Student: The target is the putative nitrogen regulatory protein P-II from Thermotogae.

Target sequence: MSDVCAIIAIVERGRAEEIVKAARAAGARGATVSFGRGTSDNEIKKFLHINVESSKEIILILTKRSDLDGIFQAVVDSGKLEEEGKGIAFVLDVPKMVGRL

Starting minibinder: DDDETKYKYRGEATQINFRTNKRRRADYDLTYTRRGNVVYVRATIDGEEVELGLTVKSKDPRVILLAVIIAVLLAIQLIYYLNN

Predicted structure:
Amino acid sequence: MSDVCAIIAIVERGRAEEIVKAARAAGARGATVSFGRGTSDNEIKKFLHINVESSKEIILILTKRSDLDGIFQAVVDSGKLEEEGKGIAFVLDVPKMVGRL
Amino acid sequence: DDDETKYKYRGEATQINFRTNKRRRADYDLTYTRRGNVVYVRATIDGEEVELGLTVKSKDPRVILLAVIIAVLLAIQLIYYLNN
Repeated sequence: MSDVCAIIAIVERGRAEEIVKAARAAGARGATVSFGRGTSDNEIKKFLHINVESSKEIILILTKRSDLDGIFQAVVDSGKLEEEGKGIAFVLDVPKMVGRL
Repeated sequence: DDDETKYKYRGEATQINFRTNKRRRADYDLTYTRRGNVVYVRATIDGEEVELGLTVKSKDPRVILLAVIIAVLLAIQLIYYLNN
């Protein structure tokens, strides 16, 4: 059982930078921000209609459990995620992690 | 590679290291297919191939795609931690 957690936030395009800045101020050591580039392939459009398309950004922050509450609250506050329709955030446990060395 | 029920997704990730203030952009291209409860993922991250296996109990294609994307983003962030 590791002491590492992953914070996941899914927000509208353009909101990730504010969240990343707040997470840094709260002690995060890094962040990964991703968006779908999509493809011009019509099969993806036909098949998926997914909420994580190019209009959304996904933010991943790995943190120690001891830092989790502060960083998570900063993400929620800066993203205004308590407001309806602003996005969601959740935490995943990381039971095993390799490559930390 | 359209020879099976394979699902494809392309994305762009920016890893931000707050200690060094460095940013690294990585393009990722992934394919995945499901067999039972296991999703097999092949990803190319900055030209390097990575293969992952995930246990995903949901059959909802949105949940499966999200799980796959999260797994690839975890790999990207881990690579940056290793490179410091």

All structures and binding effects here are computed predictions, not measurements.

The first candidate swaps binder Ile70 to Tyr and Gln77 to Asp. Ile70 touches target Ile8, while Gln77 hydrogen-bonds to target Thr32 and touches Leu62. What is the impact?

Tutor: Predicted binding strength decreases, so the start remains our working design. Tyr70 adds target Ala6, Leu60 and Leu92, and Asp77 keeps the hydrogen bond. Binder Leu74 loses target Leu60, perhaps crowded out by the ring.

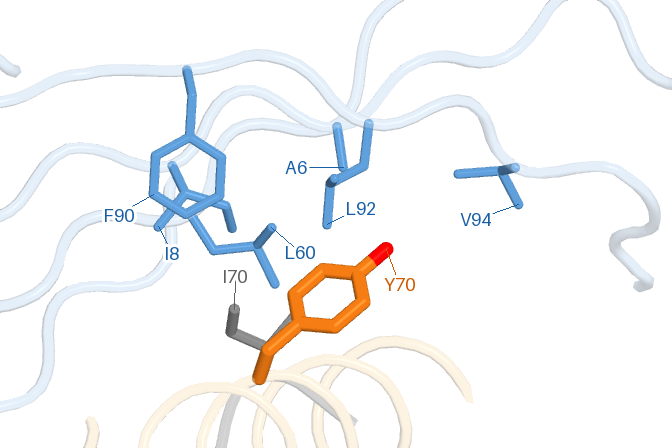
Binder Ile70 to Tyr near target Ile8, Leu60 and Leu92, with the old side chain gray, the new orange and target residues blue. Throughout, dashed lines are the polar contacts of just the one model drawn; the discussion ignores those that don't recur across predictions.

Student: Next come Thr14 to Ile and Arg23 to Glu. Thr14 pairs backbones with target Val33, and Arg23 salt-bridges target Glu17. Is my colleague right to expect poorer binding?

Tutor: Yes, that is the prediction. Ile14 adds contact with target Phe35, but the salt bridge disappears. Placing an acid near Glu17 may be the cost.

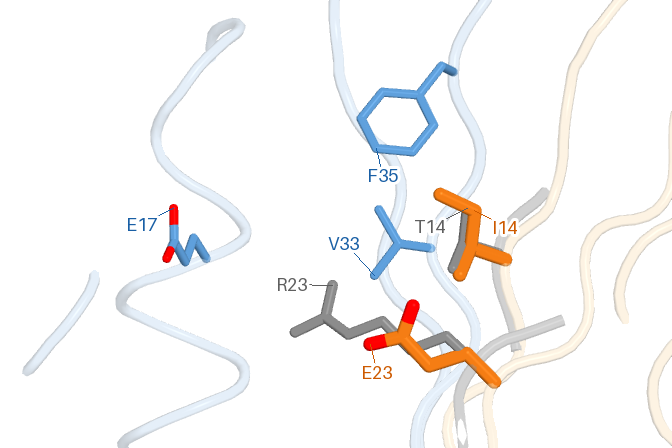
Thr14 to Ile and Arg23 to Glu, with target Glu17, Val33 and Phe35.

Student: Tyr28 hydrogen-bonds to target Ser34, and Ile70 meets target Ile8. Is Tyr28 to Glu with Ile70 to Val an upgrade?

Tutor: No, a large predicted downgrade. No reliable bound arrangement emerges, so contacts cannot explain it.

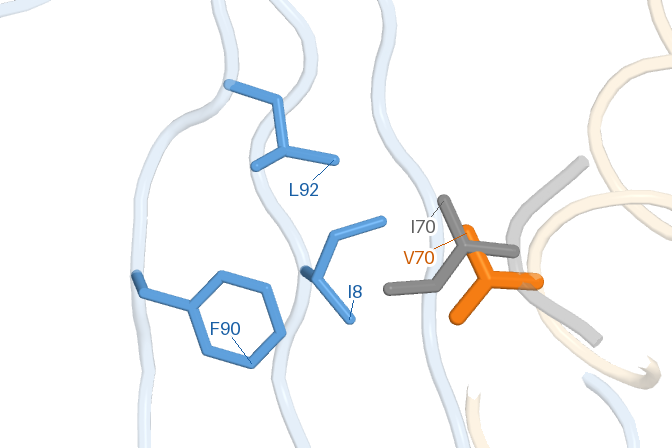
Ile70 to Val, with target Ile8, Phe90 and Leu92.

Student: Ala13 grazes target residues 32 to 34, and Gln77 bonds to target Thr32. Does Ala13 to Gly with Gln77 to Ile weaken or strengthen binding?

Tutor: It weakens predicted binding sharply, leaving the binder's placement uncertain. Glycine may loosen the strand, and isoleucine's side chain cannot hydrogen-bond.

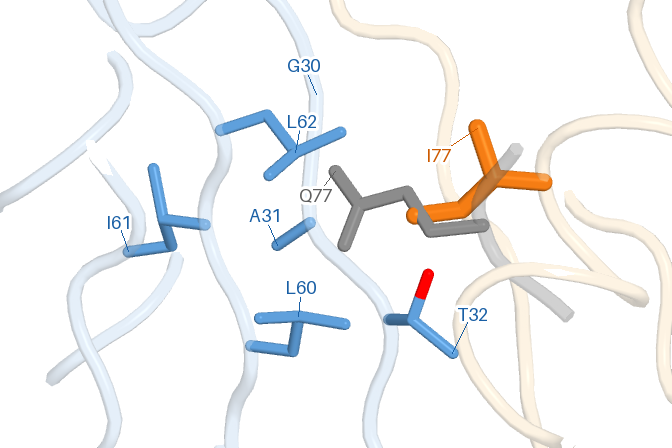
Gln77 to Ile, with target Thr32, Leu60 and Leu62.

Student: Gln15 and Gln77 both hydrogen-bond to target Thr32. Is Gln15 to His with Gln77 to Asp harmful or helpful?

Tutor: Helpful, as modelled, and both enter the working design. Both hydrogen bonds survive, and binder Ile70 gains target Phe90, though binder Arg23 loses its salt bridge. The cause is unclear, but Tyr70 now looks the likelier problem in the first candidate.

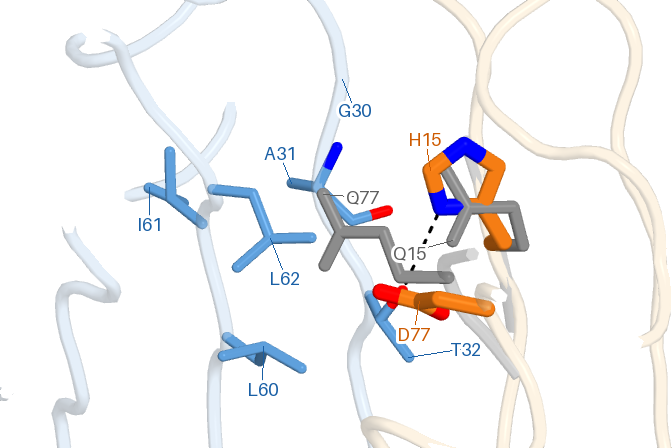
Gln77 to Asp and Gln15 to His around target Thr32.

Student: Ile70 now touches target Ile8 and Phe90, and Asp77 bonds to target Thr32. What do Ile70 to Tyr and Asp77 to Glu do?

Tutor: Predicted binding strength falls steeply. Tyr70 trades Phe90 for target Leu92, Glu77 reaches target Leu60 and Leu62, and the binder shifts. Two larger side chains may not fit together.

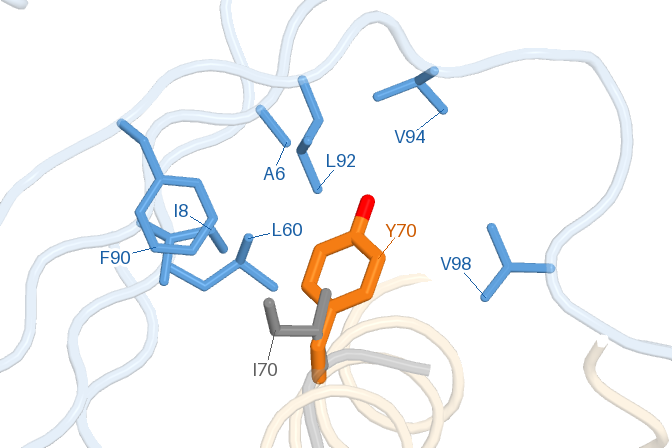
Ile70 to Tyr, with target Ile8, Phe90 and Leu92.

Student: Tyr28 bonds to target Ser34, and Leu74 rests on target Leu60. Would Tyr28 to Phe with Leu74 to Trp bind more poorly, as my colleague thinks?

Tutor: Yes, far more poorly in the prediction. Phe28 lacks the bonding hydroxyl, and Trp74 leaves Leu60 for target Leu62, Val94 and Pro95. Either change could be responsible.

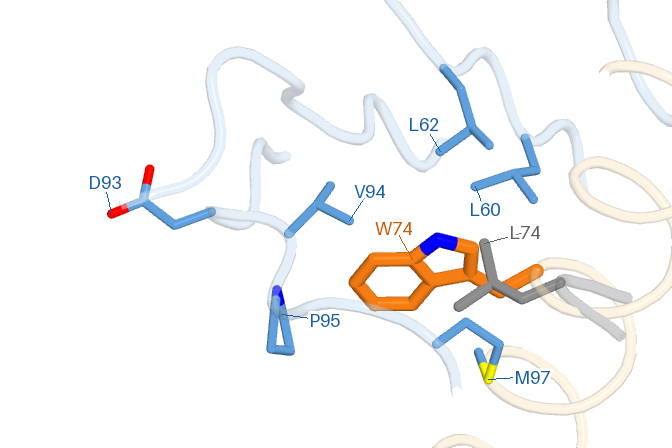
Leu74 to Trp, with target Leu60, Leu62, Val94 and Pro95.

Student: His15 hydrogen-bonds to target Thr32, and Asn21 to target Arg24. Is His15 to Thr with Asn21 to Asp an upgrade?

Tutor: Yes, a predicted upgrade, and both carry forward. Thr15 keeps its bond, Asp21 salt-bridges Arg24, and binder Asp77 gains a bridge to target Arg29. Pairing acids with these arginines plausibly helps, as may threonine's preference for strands.

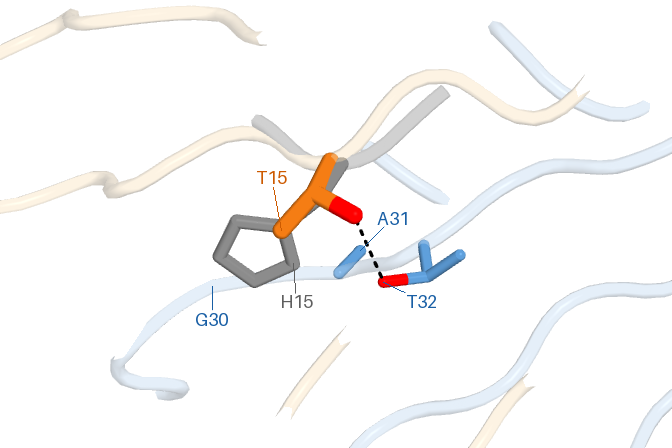
His15 to Thr, with target Gly30, Ala31 and Thr32.

Student: Ala13 skims the target strand, and Asp21 bridges target Arg24. Does Ala13 to Phe with Asp21 to Glu weaken or strengthen binding?

Tutor: It weakens computed binding. Glu21 keeps the bridge and Phe13 meets target Thr32 and Ser34, but the binder's helix loses target Ile58 and Phe90. The new packing may come at the helix's expense.

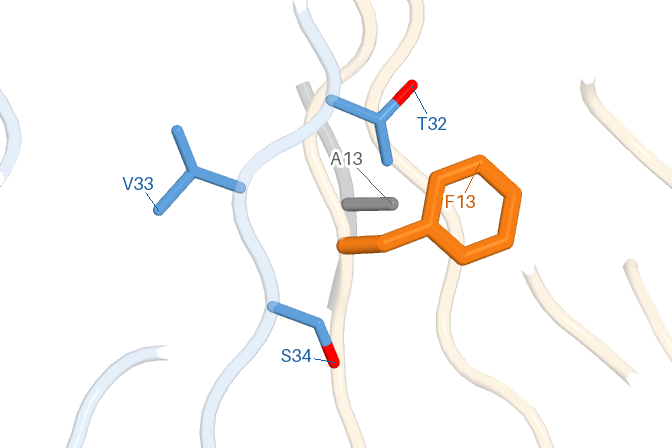
Ala13 to Phe, with target Thr32, Val33 and Ser34.

Student: Arg25 sits near the like-charged target Arg37, and Leu66 touches target Ile10. Is Arg25 to Gln with Leu66 to Arg harmful or helpful?

Tutor: Very harmful, by prediction. Gln25 removes the repulsion and Arg66 bridges target Glu53, yet binder contacts with target Phe35, Phe47 and Leu48 vanish. A charge among hydrophobic residues probably costs more than the bridge returns.

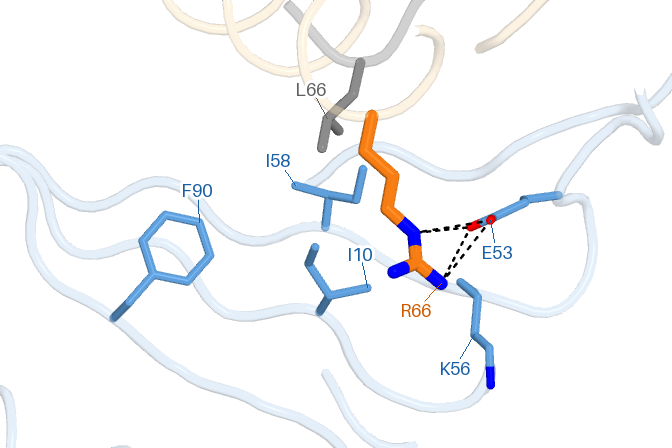
Leu66 to Arg, with target Ile10, Glu53 and Ile58.

Student: Tyr7 now touches target Ile44, and Leu65 target Leu48. What is the impact of Tyr7 to Arg with Leu65 to Phe?

Tutor: Predicted binding strength increases, and the working design takes both. Arg7 salt-bridges target Asp41, Phe65 spans target Ile44, Leu48 and Ile58, and binder Lys8's backbone bonds to target Thr39 and Ser40. Asp77 loses its bridge, but together the swaps seem to secure the target's loop and adjoining helix.

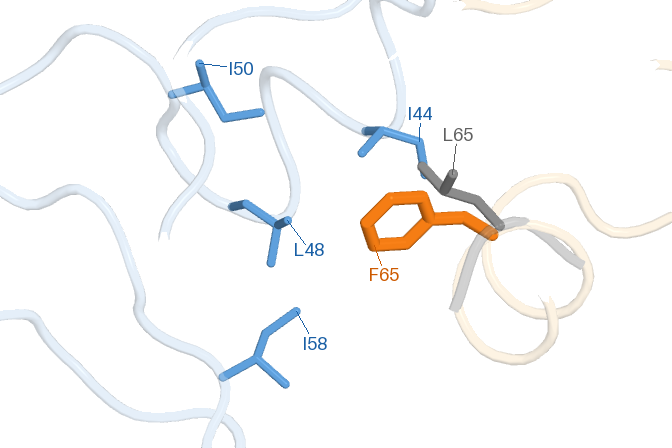
Leu65 to Phe, with target Ile44, Leu48 and Ile58.

Student: Asp21 bridges target Arg24, and Leu66 now lies against target Phe47. Is my colleague right that Asp21 to Val with Leu66 to Ala binds more poorly?

Tutor: Yes, predicted binding is much poorer. Val21 only brushes Arg24 and Ala66 has no stable partner, so the loss likely reflects both charge pairing and packing.

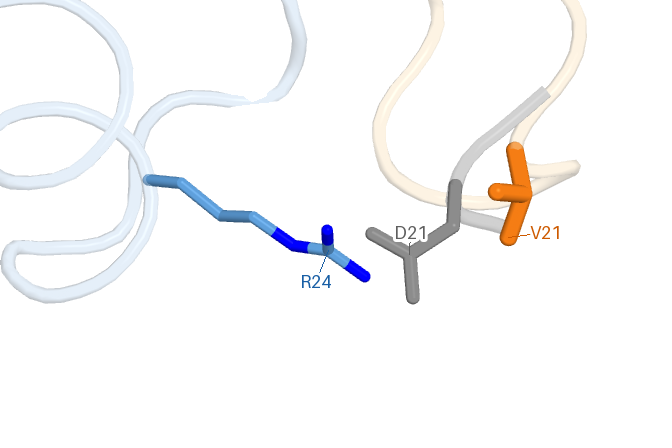
Asp21 to Val beside target Arg24.

Student: Arg7 bridges target Asp41, and Leu74 covers target Leu60 and Leu62. Is Arg7 to Phe with Leu74 to Ile an upgrade?

Tutor: No, a predicted downgrade. Ile74 keeps both partners, while Phe7 turns to target Ile44 and binder Lys8 releases target Ser40. That suggests position 7 is the trouble.

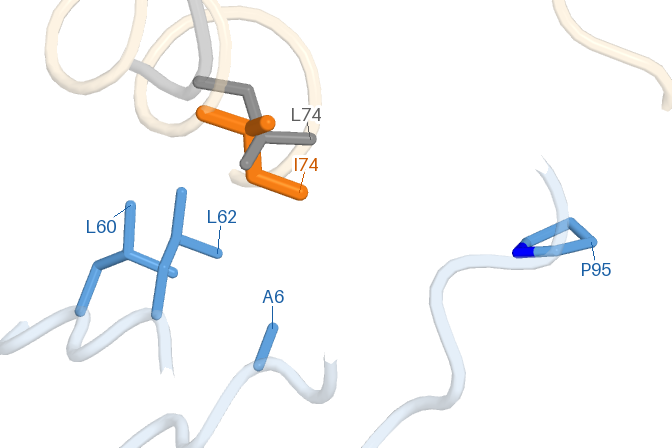
Leu74 to Ile, with target Leu60 and Leu62.

Student: Glu12 bridges target Arg37, and Phe18 nestles among target Val20, Arg24 and residues 28 to 30. Does Glu12 to Ile with Phe18 to Tyr weaken or strengthen binding?

Tutor: It greatly weakens modelled binding. Ile12 keeps the backbone pairing but loses the bridge. Tyr18 hydrogen-bonds to Val20's backbone instead of packing against that residue, so its hydroxyl may suit the pocket poorly.

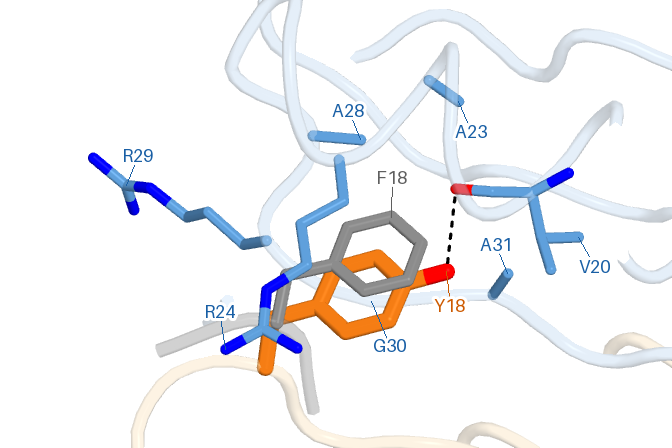
Phe18 to Tyr, with target Val20, Arg24 and Ala28.

Student: Arg7 bridges target Asp41, and Ile70 touches target Ile8, Phe90 and Leu92. Is Arg7 to His with Ile70 to Val harmful or helpful?

Tutor: Neither; it is predicted to be roughly neutral, and the working design stays. His7 hydrogen-bonds to Asp41, and Val70 loses only Phe90. Valine seems tolerable, which casts suspicion on Glu28 in the third candidate.

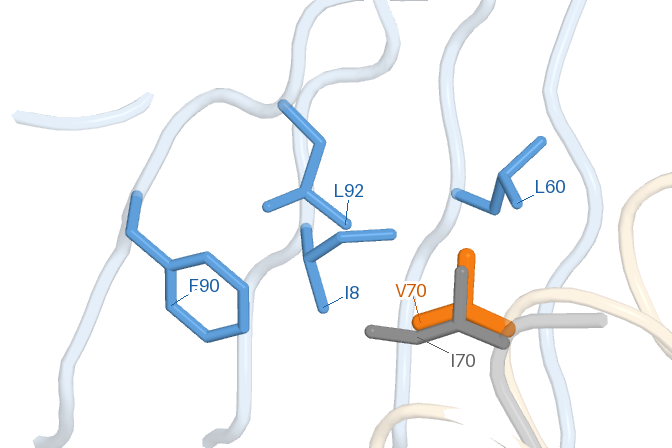
Ile70 to Val, with target Ile8, Phe90 and Leu92.

Student: Arg10 bonds to the backbone of target Arg37 and Gly38, and Phe18 fills its pocket by target Val20. What do Arg10 to Lys and Phe18 to Trp do?

Tutor: Predicted binding strength drops sharply. Lys10 keeps only the backbone pairing with Arg37. Trp18 still packs, but its backbone bond to target Arg24 goes, as does binder Asp21's bridge. The larger ring may displace that arginine.

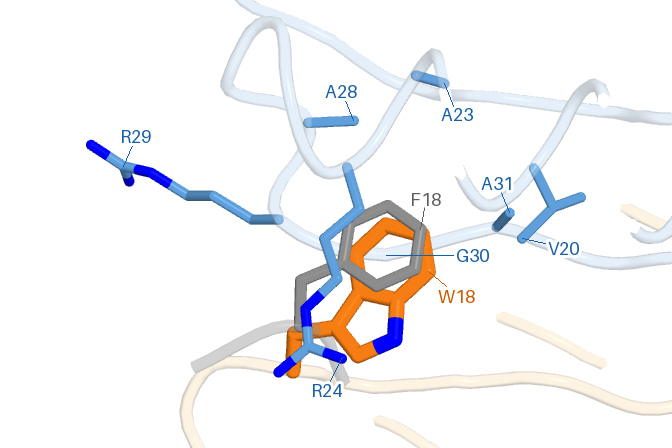
Phe18 to Trp, with target Val20, Arg24 and Arg29.

Student: Ala13 grazes the target strand, and Thr15 bonds to target Thr32. My colleague expects poorer binding from Ala13 to Trp with Thr15 to Asn. True?

Tutor: Yes, far poorer in the model. Asn15 keeps the bond and Trp13 makes little contact, while binder Tyr9 loses target Ile44 and Leu48. The local contacts don't explain this.

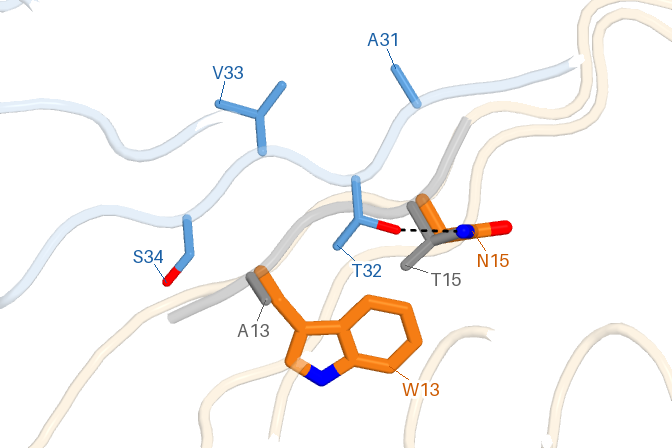
Thr15 to Asn and Ala13 to Trp, along target Ala31 to Ser34.

Student: From those same contacts, is Ala13 to Tyr with Thr15 to Trp an upgrade?

Tutor: No, more of a predicted sidegrade, and it isn't kept. Both rings merely skim the target. Binder Thr15's and Asp77's bonds to Thr32 disappear, perhaps offset by binder Tyr81 bonding to target Arg100's backbone. Bulk alone apparently isn't disqualifying here.

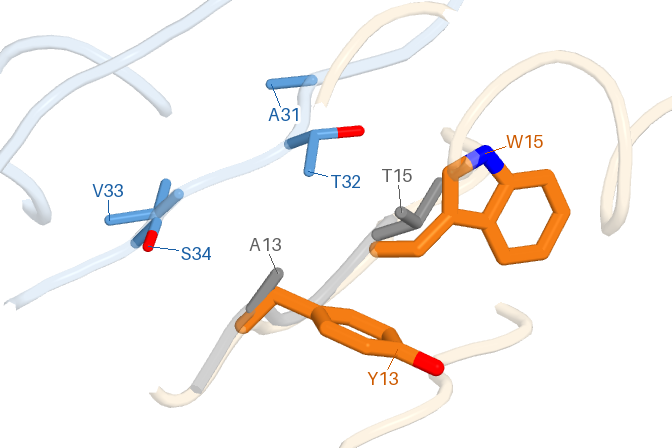
Ala13 to Tyr and Thr15 to Trp, along target Ala31 to Ser34.

Student: Which design is best overall?

Tutor: The one carrying Tyr7 to Arg, Gln15 to Thr, Asn21 to Asp, Leu65 to Phe and Gln77 to Asp. It is predicted to bind far better than the start, with a confidently modelled interface.

Final sequence: DDDETKRKYRGEATTINFRTDKRRRADYDLTYTRRGNVVYVRATIDGEEVELGLTVKSKDPRVIFLAVIIAVLLAIDLIYYLNN

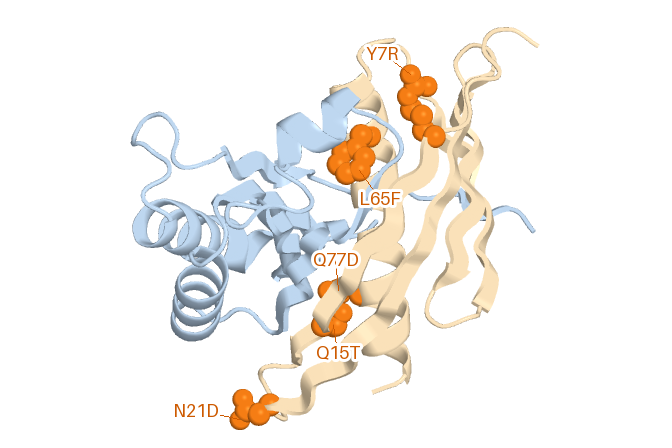
The final complex, with the target pale blue, the binder pale orange and side chains that differ from the start as orange spheres.

Student: So what does this target want?

Tutor: The predictions favor a binder strand pairing backbones with target Ala31 through Ser40, with Phe18 in the pocket by target Val20. Around it, they favor acids at binder 12 and 21 facing target Arg37 and Arg24, Arg or His at 7 facing target Asp41, and Tyr28 bonding to target Ser34.

On the binder's helix, they favor Phe65 against target Ile44 and Leu48, aliphatic side chains at 66, 70 and 74 for the hydrophobic surface, and a short, polar Asp77 by target Thr32.

They disfavor larger rings at 18, 70 and 74, Arg or Ala at 66, and trading salt bridges for hydrophobic side chains. Since the swaps came in pairs, each single-position preference remains an inference.